# Mutating a nanobody against an actinomycete AMP-binding enzyme

The most distinctive residue of this site was an arginine on the target's last helix, one step from the end of the chain. The target was an AMP-binding enzyme from Actinomycetes, possibly a single domain of it, and the binder was a 118-residue nanobody (VHH).

Target sequence: MIIRGGENIYPKEIEDVLVGDPAVLEAAVIGVPDETWGEVVVAYVQPRPGRTVDPTALRELCAHSLTGFKRPTAFFVVEALAKNAVGKIDKVSLRAAHAELSARS

Starting nanobody: QVQLVESGGGLVQAGGSLRLSCAASRSDFIVLLMGWYRQAPGKQRELVADINRKGSTNYADSVKGRFTIARDNAKNTAYLQMNSLKPEDTAVYYCNAFLRGRDYLILWGQGTQVTVSS

Structure prediction before any mutation:
Amino acid sequence: MIIRGGENIYPKEIEDVLVGDPAVLEAAVIGVPDETWGEVVVAYVQPRPGRTVDPTALRELCAHSLTGFKRPTAFFVVEALAKNAVGKIDKVSLRAAHAELSARS
Amino acid sequence: QVQLVESGGGLVQAGGSLRLSCAASRSDFIVLLMGWYRQAPGKQRELVADINRKGSTNYADSVKGRFTIARDNAKNTAYLQMNSLKPEDTAVYYCNAFLRGRDYLILWGQGTQVTVSS
Repeated sequence: MIIRGGENIYPKEIEDVLVGDPAVLEAAVIGVPDETWGEVVVAYVQPRPGRTVDPTALRELCAHSLTGFKRPTAFFVVEALAKNAVGKIDKVSLRAAHAELSARS
Repeated sequence: QVQLVESGGGLVQAGGSLRLSCAASRSDFIVLLMGWYRQAPGKQRELVADINRKGSTNYADSVKGRFTIARDNAKNTAYLQMNSLKPEDTAVYYCNAFLRGRDYLILWGQGTQVTVSS
């Protein structure tokens, strides 16, 4: 659960919208710290092999399917999403990697 | 689509030097962060060095004073100068880049073998 401006946001609702794009293999939606909103929503998206993900198309899909405060503020296209020991996307590691990336970039 | 083009690497005797390079294939992306990770057989991939757009560098303790990372913003290219190489530096070295176009892109190179013989 992500809390943005006091509103509850459930990553799976957004992930289900994103995987509706035929170019998307998997998506991981996380909350990241924001000075204004407490948290904001970002999406990490892995394309299917040989496919290219278009973030403009993903933004349009989110605009059609989701209330504005639930929409990701940024999309990160990655080659792979790390998995934990049980084979699920490791969002703990993803949030830590995002924080480190933001601090360094 | 943008790719990372890696070069350098190979076999060198201990005490020797090598220079790796990594270039983003398109100039319409901004390289926010670029660097190298390495992975030896049976070990996890570890950060070696990176450099951000402002030129701020970060090095693993094991390579400080021996390796130098630099970037050429005009060519969207980073260079890793590896001096005083040791057998424990033997690994596959992977370029990694964080790019910004319309949105964000995180890329890995295919990897370059570096082998340091004693």

Numbering runs sequentially along each chain and follows no antibody scheme. All structures and effects on binding were computational predictions, and none was measured.

In the starting model, the nanobody surrounded that arginine, target R104. L33 of CDR1 packed against it, while from CDR2, D50 formed a salt bridge and N52 and S56 made hydrogen bonds.

CDR3 lay along the target strand from A74 to V78, with binder Y104 and I106 pairing to it through backbone hydrogen bonds and L105 packing on target V77. Binder D103 formed a salt bridge with target R59, binder R102 hydrogen-bonded to target T56, and binder F98 rested on target F76, L101 and S105.

A script chose each mutation and applied it to the template, meaning the best design up to that point.

## Trial 1: L32->G

Judged against the template, L32->G conferred greatly diminished predicted binding. The leucine, in CDR1, had only grazed target S105, yet with glycine the model could not place the nanobody with confidence. So small a contact does not explain the loss. Glycine may have loosened the loop next to binder L33.

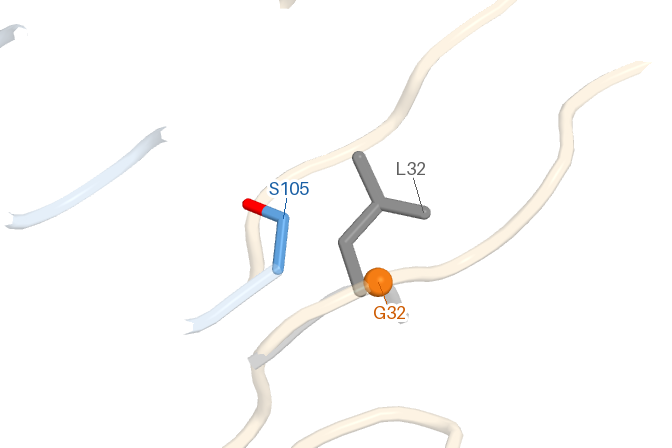
L32->G beside target S105, with the old side chain in gray, the new one in orange and target residues in blue. Here and below, any dashes link polar atoms that lie close in one sampled model; the discussion ignores those that don't recur across predictions.

## Trial 2: N58->K

What N58->K produced was tighter predicted binding. The CDR2 asparagine had made only marginal contact with target R104, whereas the lysine formed a salt bridge with target E100, about one helical turn earlier. Its length and positive charge probably let it use an acidic group that asparagine could not. This design became the template.

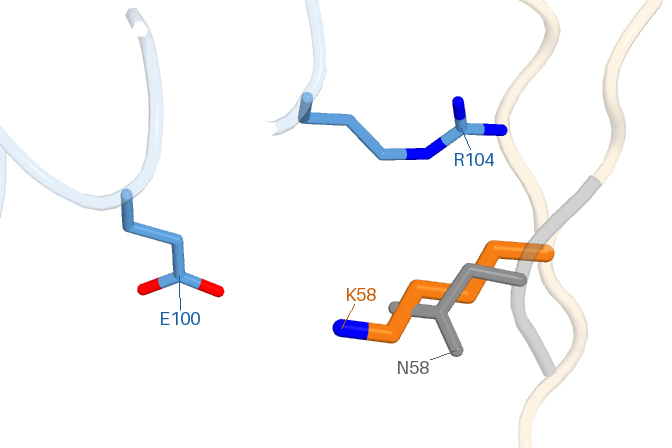
N58->K with target E100 and R104.

## Trial 3: L32->Y

For this binder, L32->Y was predicted to hinder binding severely. Tyrosine brushed target S105 just as leucine had, but over in CDR3, binder D103 lost its hydrogen bond to the backbone of target F75. The bulky ring may have shifted the loops while gaining nothing for itself. The template was kept.

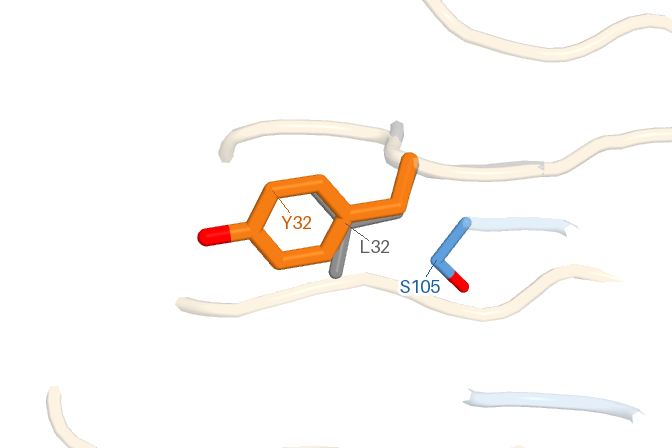
L32->Y near target S105.

## Trial 4: L32->F

Compared with the template, L32->F sharply reduced predicted binding. Leucine's light touch on target S105 gave way to a complex with no reliable arrangement. Phenylalanine lacks tyrosine's hydroxyl, so the shared aromatic ring was the likelier problem in both variants. Leucine stayed.

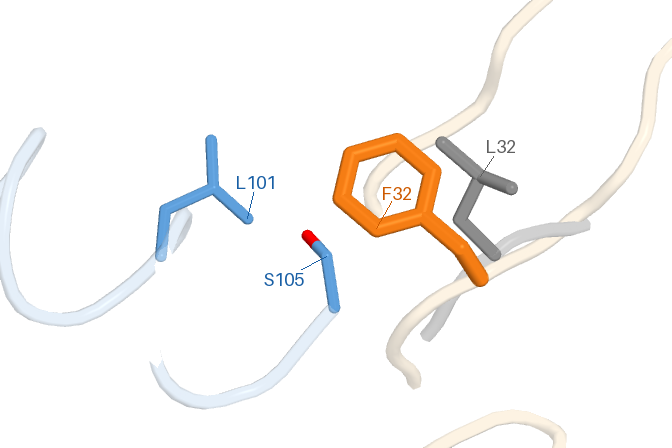
L32->F with target L101 and S105.

## Trial 5: Y104->L

The result of binder Y104->L was much weaker predicted binding. This CDR3 tyrosine had packed on target A74 and F76 while its backbone hydrogen-bonded to target F75 and V77. With leucine, no dependable binding geometry emerged. Leucine has the same backbone groups, which suggested that the pairing needed support from the side chain. The mutation was dropped.

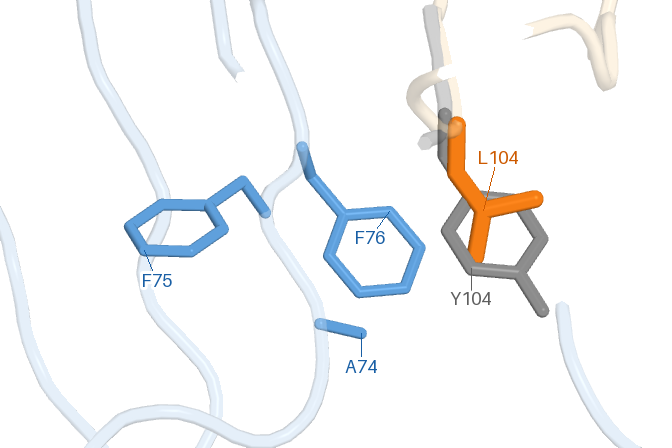
Binder Y104->L, laid onto the earlier design's pose, with target A74, F75 and F76.

## Trial 6: Y104->R

In this nanobody, Y104->R was predicted to hinder binding, though less than leucine had. Arginine kept the backbone hydrogen bonds to target F75 and V77 and still packed on F76, but it lost the contact with A74. Its long stem and flat guanidinium group may have partly imitated the ring. The template kept tyrosine.

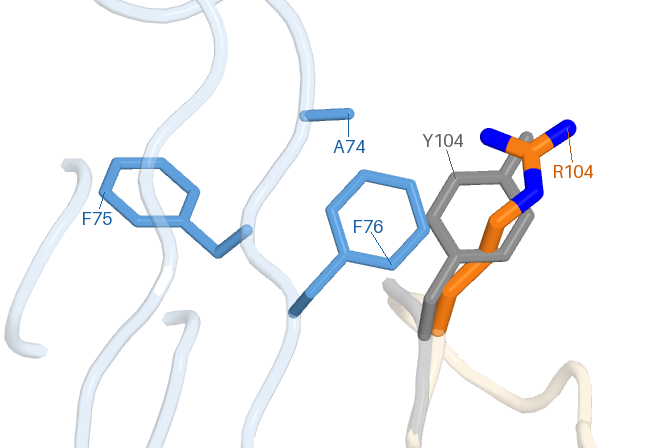
Binder Y104->R with target A74, F75 and F76.

## Trial 7: Y104->M

Set against the template, binder Y104->M greatly lowered predicted binding. The model no longer settled on a pose, leaving no trustworthy counterpart to tyrosine's packing on target A74 and F76. Methionine is long and hydrophobic but has no flat face, which may be what this surface required. It was not carried forward.

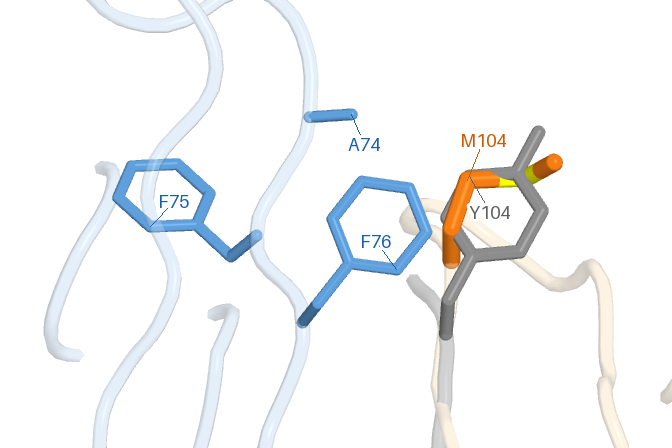
Binder Y104->M beside target A74, F75 and F76.

## Trial 8: I106->M

What I106->M gave was far weaker predicted binding. In the template, this CDR3 isoleucine packed on target V78 and L101 and made a backbone hydrogen bond with V77. Methionine packed on target F76 and L101 instead, and that hydrogen bond was gone.

The disruption spread: binder Y104 lost its backbone bond to target V77, and binder D103 lost both its packing and its hydrogen bond at target F75. Isoleucine, branched at the beta carbon, favors strand geometry and probably held the pairing in place. It was retained.

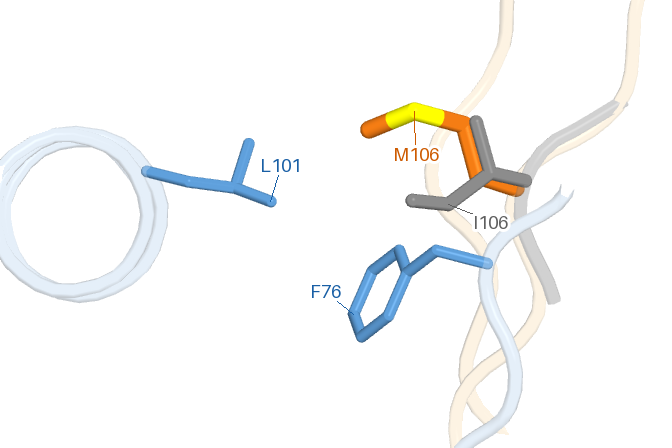
I106->M with target F76 and L101, the old binder laid onto the new pose.

## Trial 9: L32->R

For this binder, L32->R was predicted to be roughly binding-neutral. Arginine, like leucine, only skimmed target S105. The position therefore did not seem to need a hydrophobic residue, and a flexible, nonaromatic side chain may have been enough. With no clear gain, the template stayed as it was.

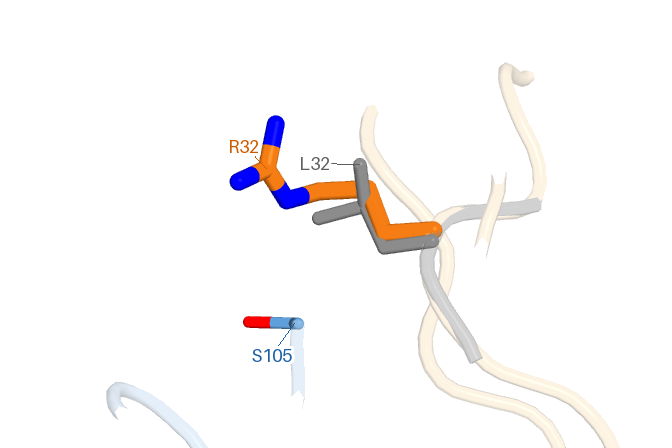
L32->R near target S105.

## Trial 10: D50->F

Judged against the template, D50->F conferred far poorer predicted binding. The CDR2 aspartate had formed a salt bridge with target R104, and without it the nanobody had no convincing placement. Phenylalanine removed the countercharge and added bulk beside the arginine, and either change could have been responsible. Aspartate stayed.

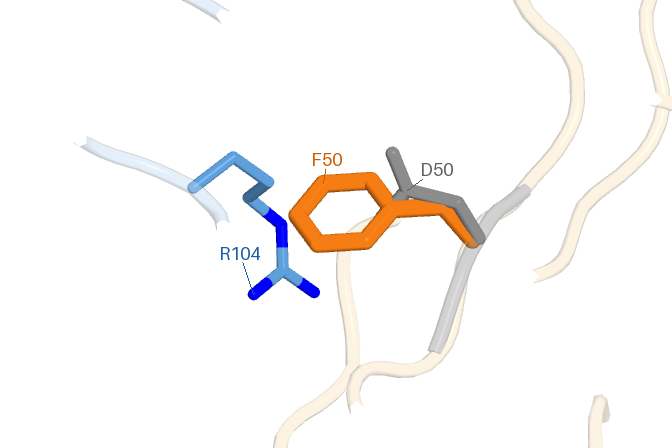
D50->F, laid onto the earlier design's pose, with target R104.

## Trial 11: Y104->T

Binder Y104->T produced much weaker binding in the prediction. The position of the nanobody became too uncertain to assign contacts. Threonine suits strands and carries a hydroxyl, but it was probably too short to cover target A74 and F76 as tyrosine had. The template was unchanged.

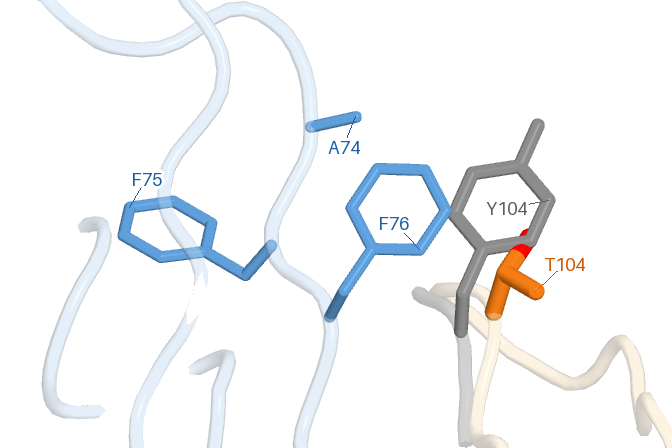
Binder Y104->T, laid onto the earlier design's pose, with target A74, F75 and F76.

## Trial 12: L99->A

In this design, L99->A was predicted to hinder binding heavily. The CDR3 leucine had no consistent contact with the target, yet the alanine variant could not be docked with confidence. The contacts do not explain this. The leucine may have supported the loop from within, next to binder F98, and it was kept.

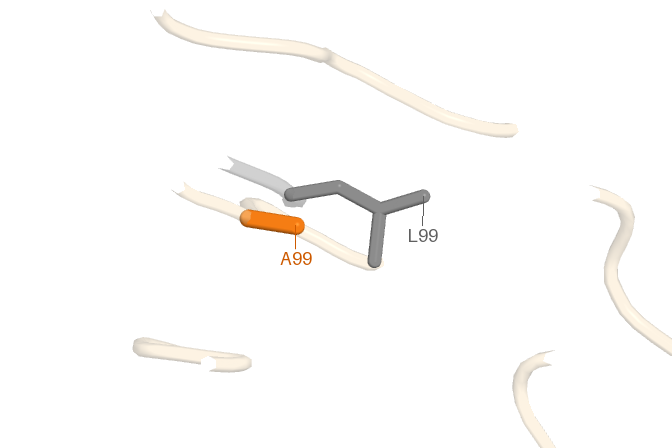
L99->A, with no target residue close enough to be drawn.

## Trial 13: N52->D

Relative to the template, N52->D greatly diminished predicted binding. The CDR2 asparagine had hydrogen-bonded to the backbone of target R104, and the aspartate variant yielded no credible pose.

An acid near an arginine can look attractive, but the partner here was the main chain. If asparagine was donating to a carbonyl oxygen, a charged aspartate could not replace it, and it might also have repelled binder D50. Asparagine stayed.

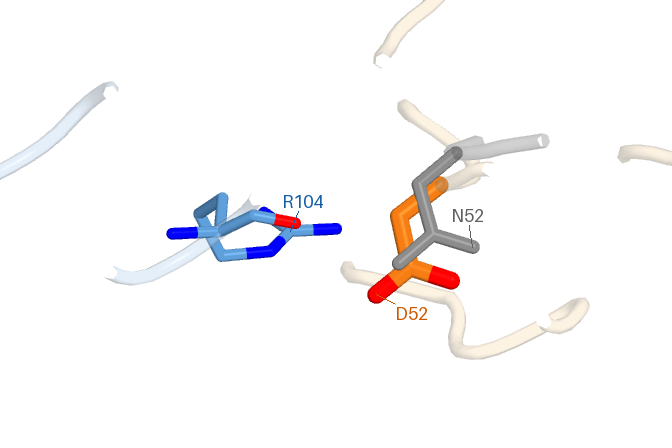
N52->D with target R104.

## Trial 14: I106->A

What I106->A produced was much looser predicted binding. Isoleucine had packed on target V78 and L101 and paired with the V77 backbone, while alanine left the complex poorly defined. Together with the methionine result, this suggested that the position needed both hydrophobic bulk and a suitable shape. The mutation was discarded.

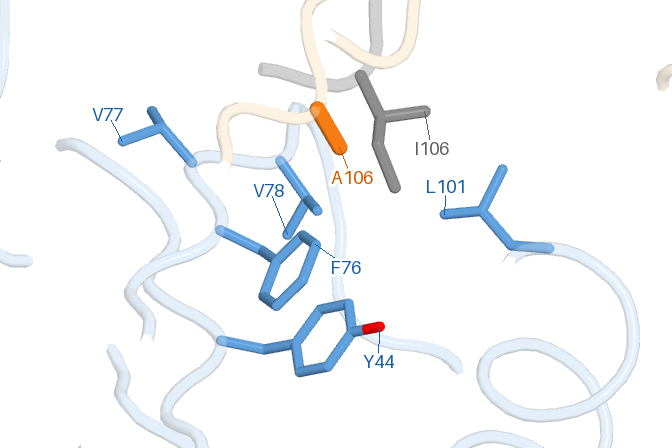
I106->A with target Y44, F76, V77, V78 and L101.

## Trial 15: Y104->I

For this binder, Y104->I was predicted to hinder binding strongly. Once again, no firm pose replaced the one in which tyrosine lay on target A74 and F76. Hydrophobicity and a preference for strands were apparently not enough. Of the replacements, only arginine, which shares tyrosine's reach and planar end, had held a pose. Tyrosine stayed.

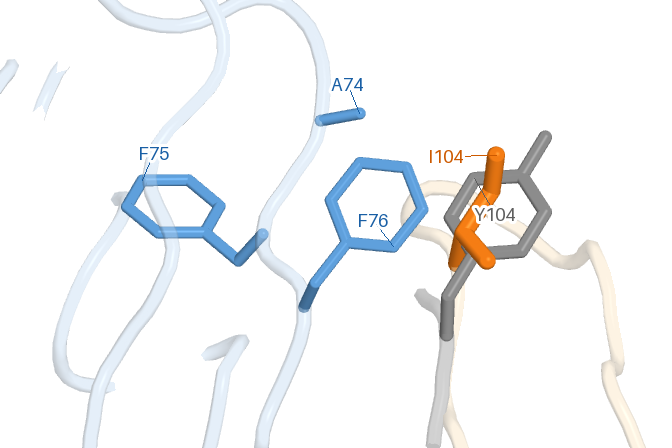
Binder Y104->I with target A74, F75 and F76.

## Trial 16: L33->E

Judged against the template, L33->E conferred a large drop in predicted binding. The CDR1 leucine had packed on target R104, and with glutamate the model found no arrangement it could support. The arginine already had binder D50 as a countercharge, so a second acid probably crowded like charges together while removing nonpolar cover. Leucine was retained.

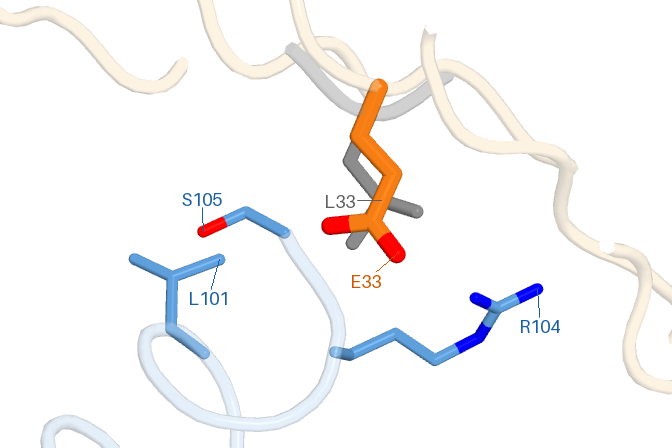
L33->E, laid onto the earlier design's pose, with target L101, R104 and S105.

## Trial 17: R100->K

The outcome of binder R100->K was tighter predicted binding. Neither residue at this CDR3 position contacted the target steadily, and the only change noted was that binder W108 stopped packing on target E79. The contacts do not account for the gain, though an indirect effect on the loop was possible. This design, which also carried K58, became the template.

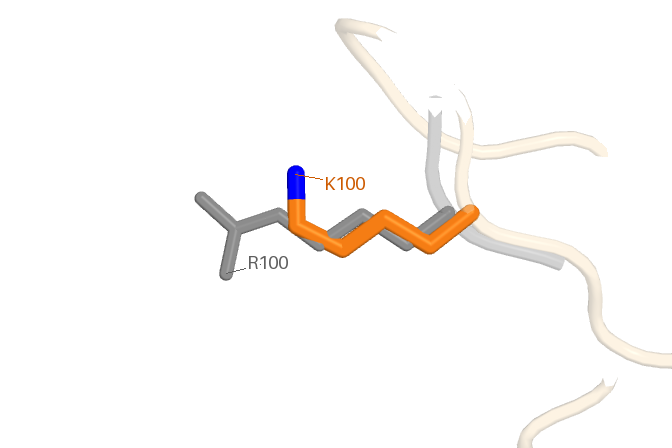
Binder R100->K, with no target residue near enough to be drawn.

## Trial 18: D50->E

For this nanobody, D50->E was predicted to hinder binding badly. Glutamate kept the salt bridge with target R104, while binder N52 gained packing on target S105 and binder W108 regained it on target E79. However, binder K58 lost its salt bridge with target E100.

The extra methylene probably displaced CDR2 relative to the helix, so the length of the acid seemed to matter as well as its charge. The template kept aspartate.

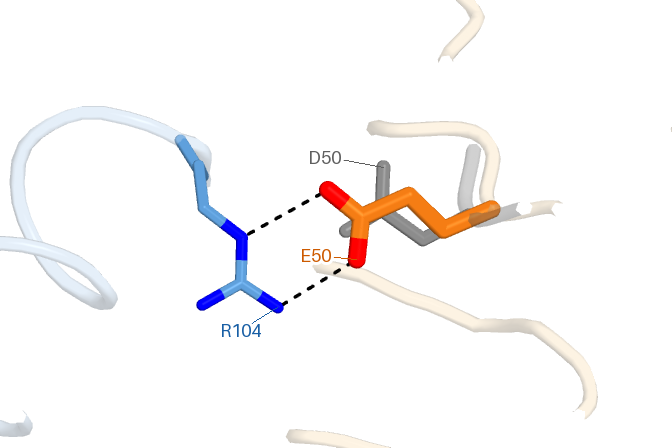
D50->E with target R104.

## Trial 19: S56->L

Compared with the template, S56->L conferred diminished predicted binding. The CDR2 serine had hydrogen-bonded to target R104 through its backbone, whereas leucine made only glancing contact with that arginine. The larger, nonpolar side chain may have pushed the backbone out of reach. Serine was kept.

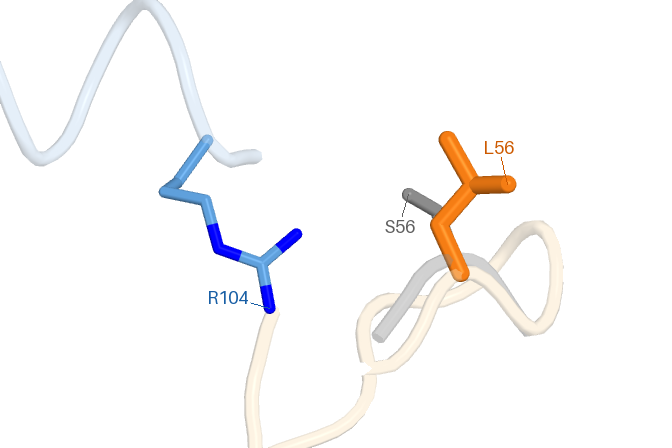
S56->L with target R104.

## The resulting design

The best design carried N58->K and R100->K. Its predicted binding was far better than that of the starting nanobody, and the modelled interface was moderately confident.

Final nanobody: QVQLVESGGGLVQAGGSLRLSCAASRSDFIVLLMGWYRQAPGKQRELVADINRKGSTKYADSVKGRFTIARDNAKNTAYLQMNSLKPEDTAVYYCNAFLKGRDYLILWGQGTQVTVSS

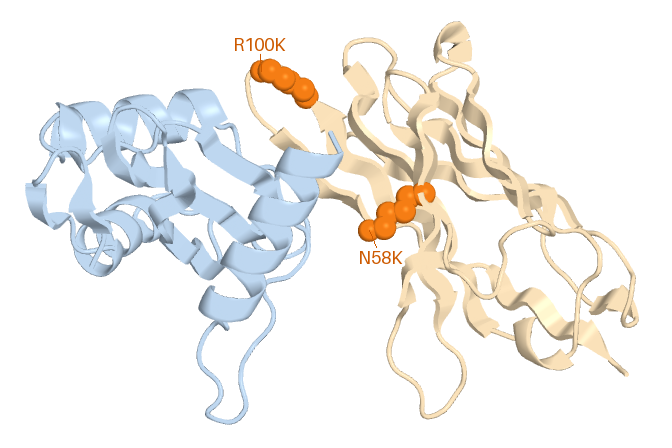
The whole final complex, with the target in pale blue, the binder in pale orange and the side chains that differ from the start as orange spheres.

## What this target wants from a binder

At the target's last helix, the predictions favored a closely fitted setting for R104. The binder supplied a short acid at D50, nonpolar packing at L33, a neutral amide at N52 and a small residue at S56. Binder K58 added a salt bridge to target E100 and also packed on R104. Extra acids at binder positions 33 and 52, a longer acid or a ring at 50, and leucine at 56 were all disfavored.

At the target strand, the predictions favored backbone pairing with F75 and V77, supported by well-shaped side chains. Tyrosine at binder position 104 covered target A74 and F76 and outranked every replacement tried, with arginine the least costly. Isoleucine at binder position 106 fitted target V78 and L101 and was preferred to both methionine and alanine. Binder F98, R102, D103 and L105 also contacted the target, but were never varied.

Positions with little or no target contact mattered too. The predictions favored leucine over alanine at binder position 99, lysine over arginine at 100, and leucine or arginine at 32, where glycine and the aromatic rings tried were best avoided.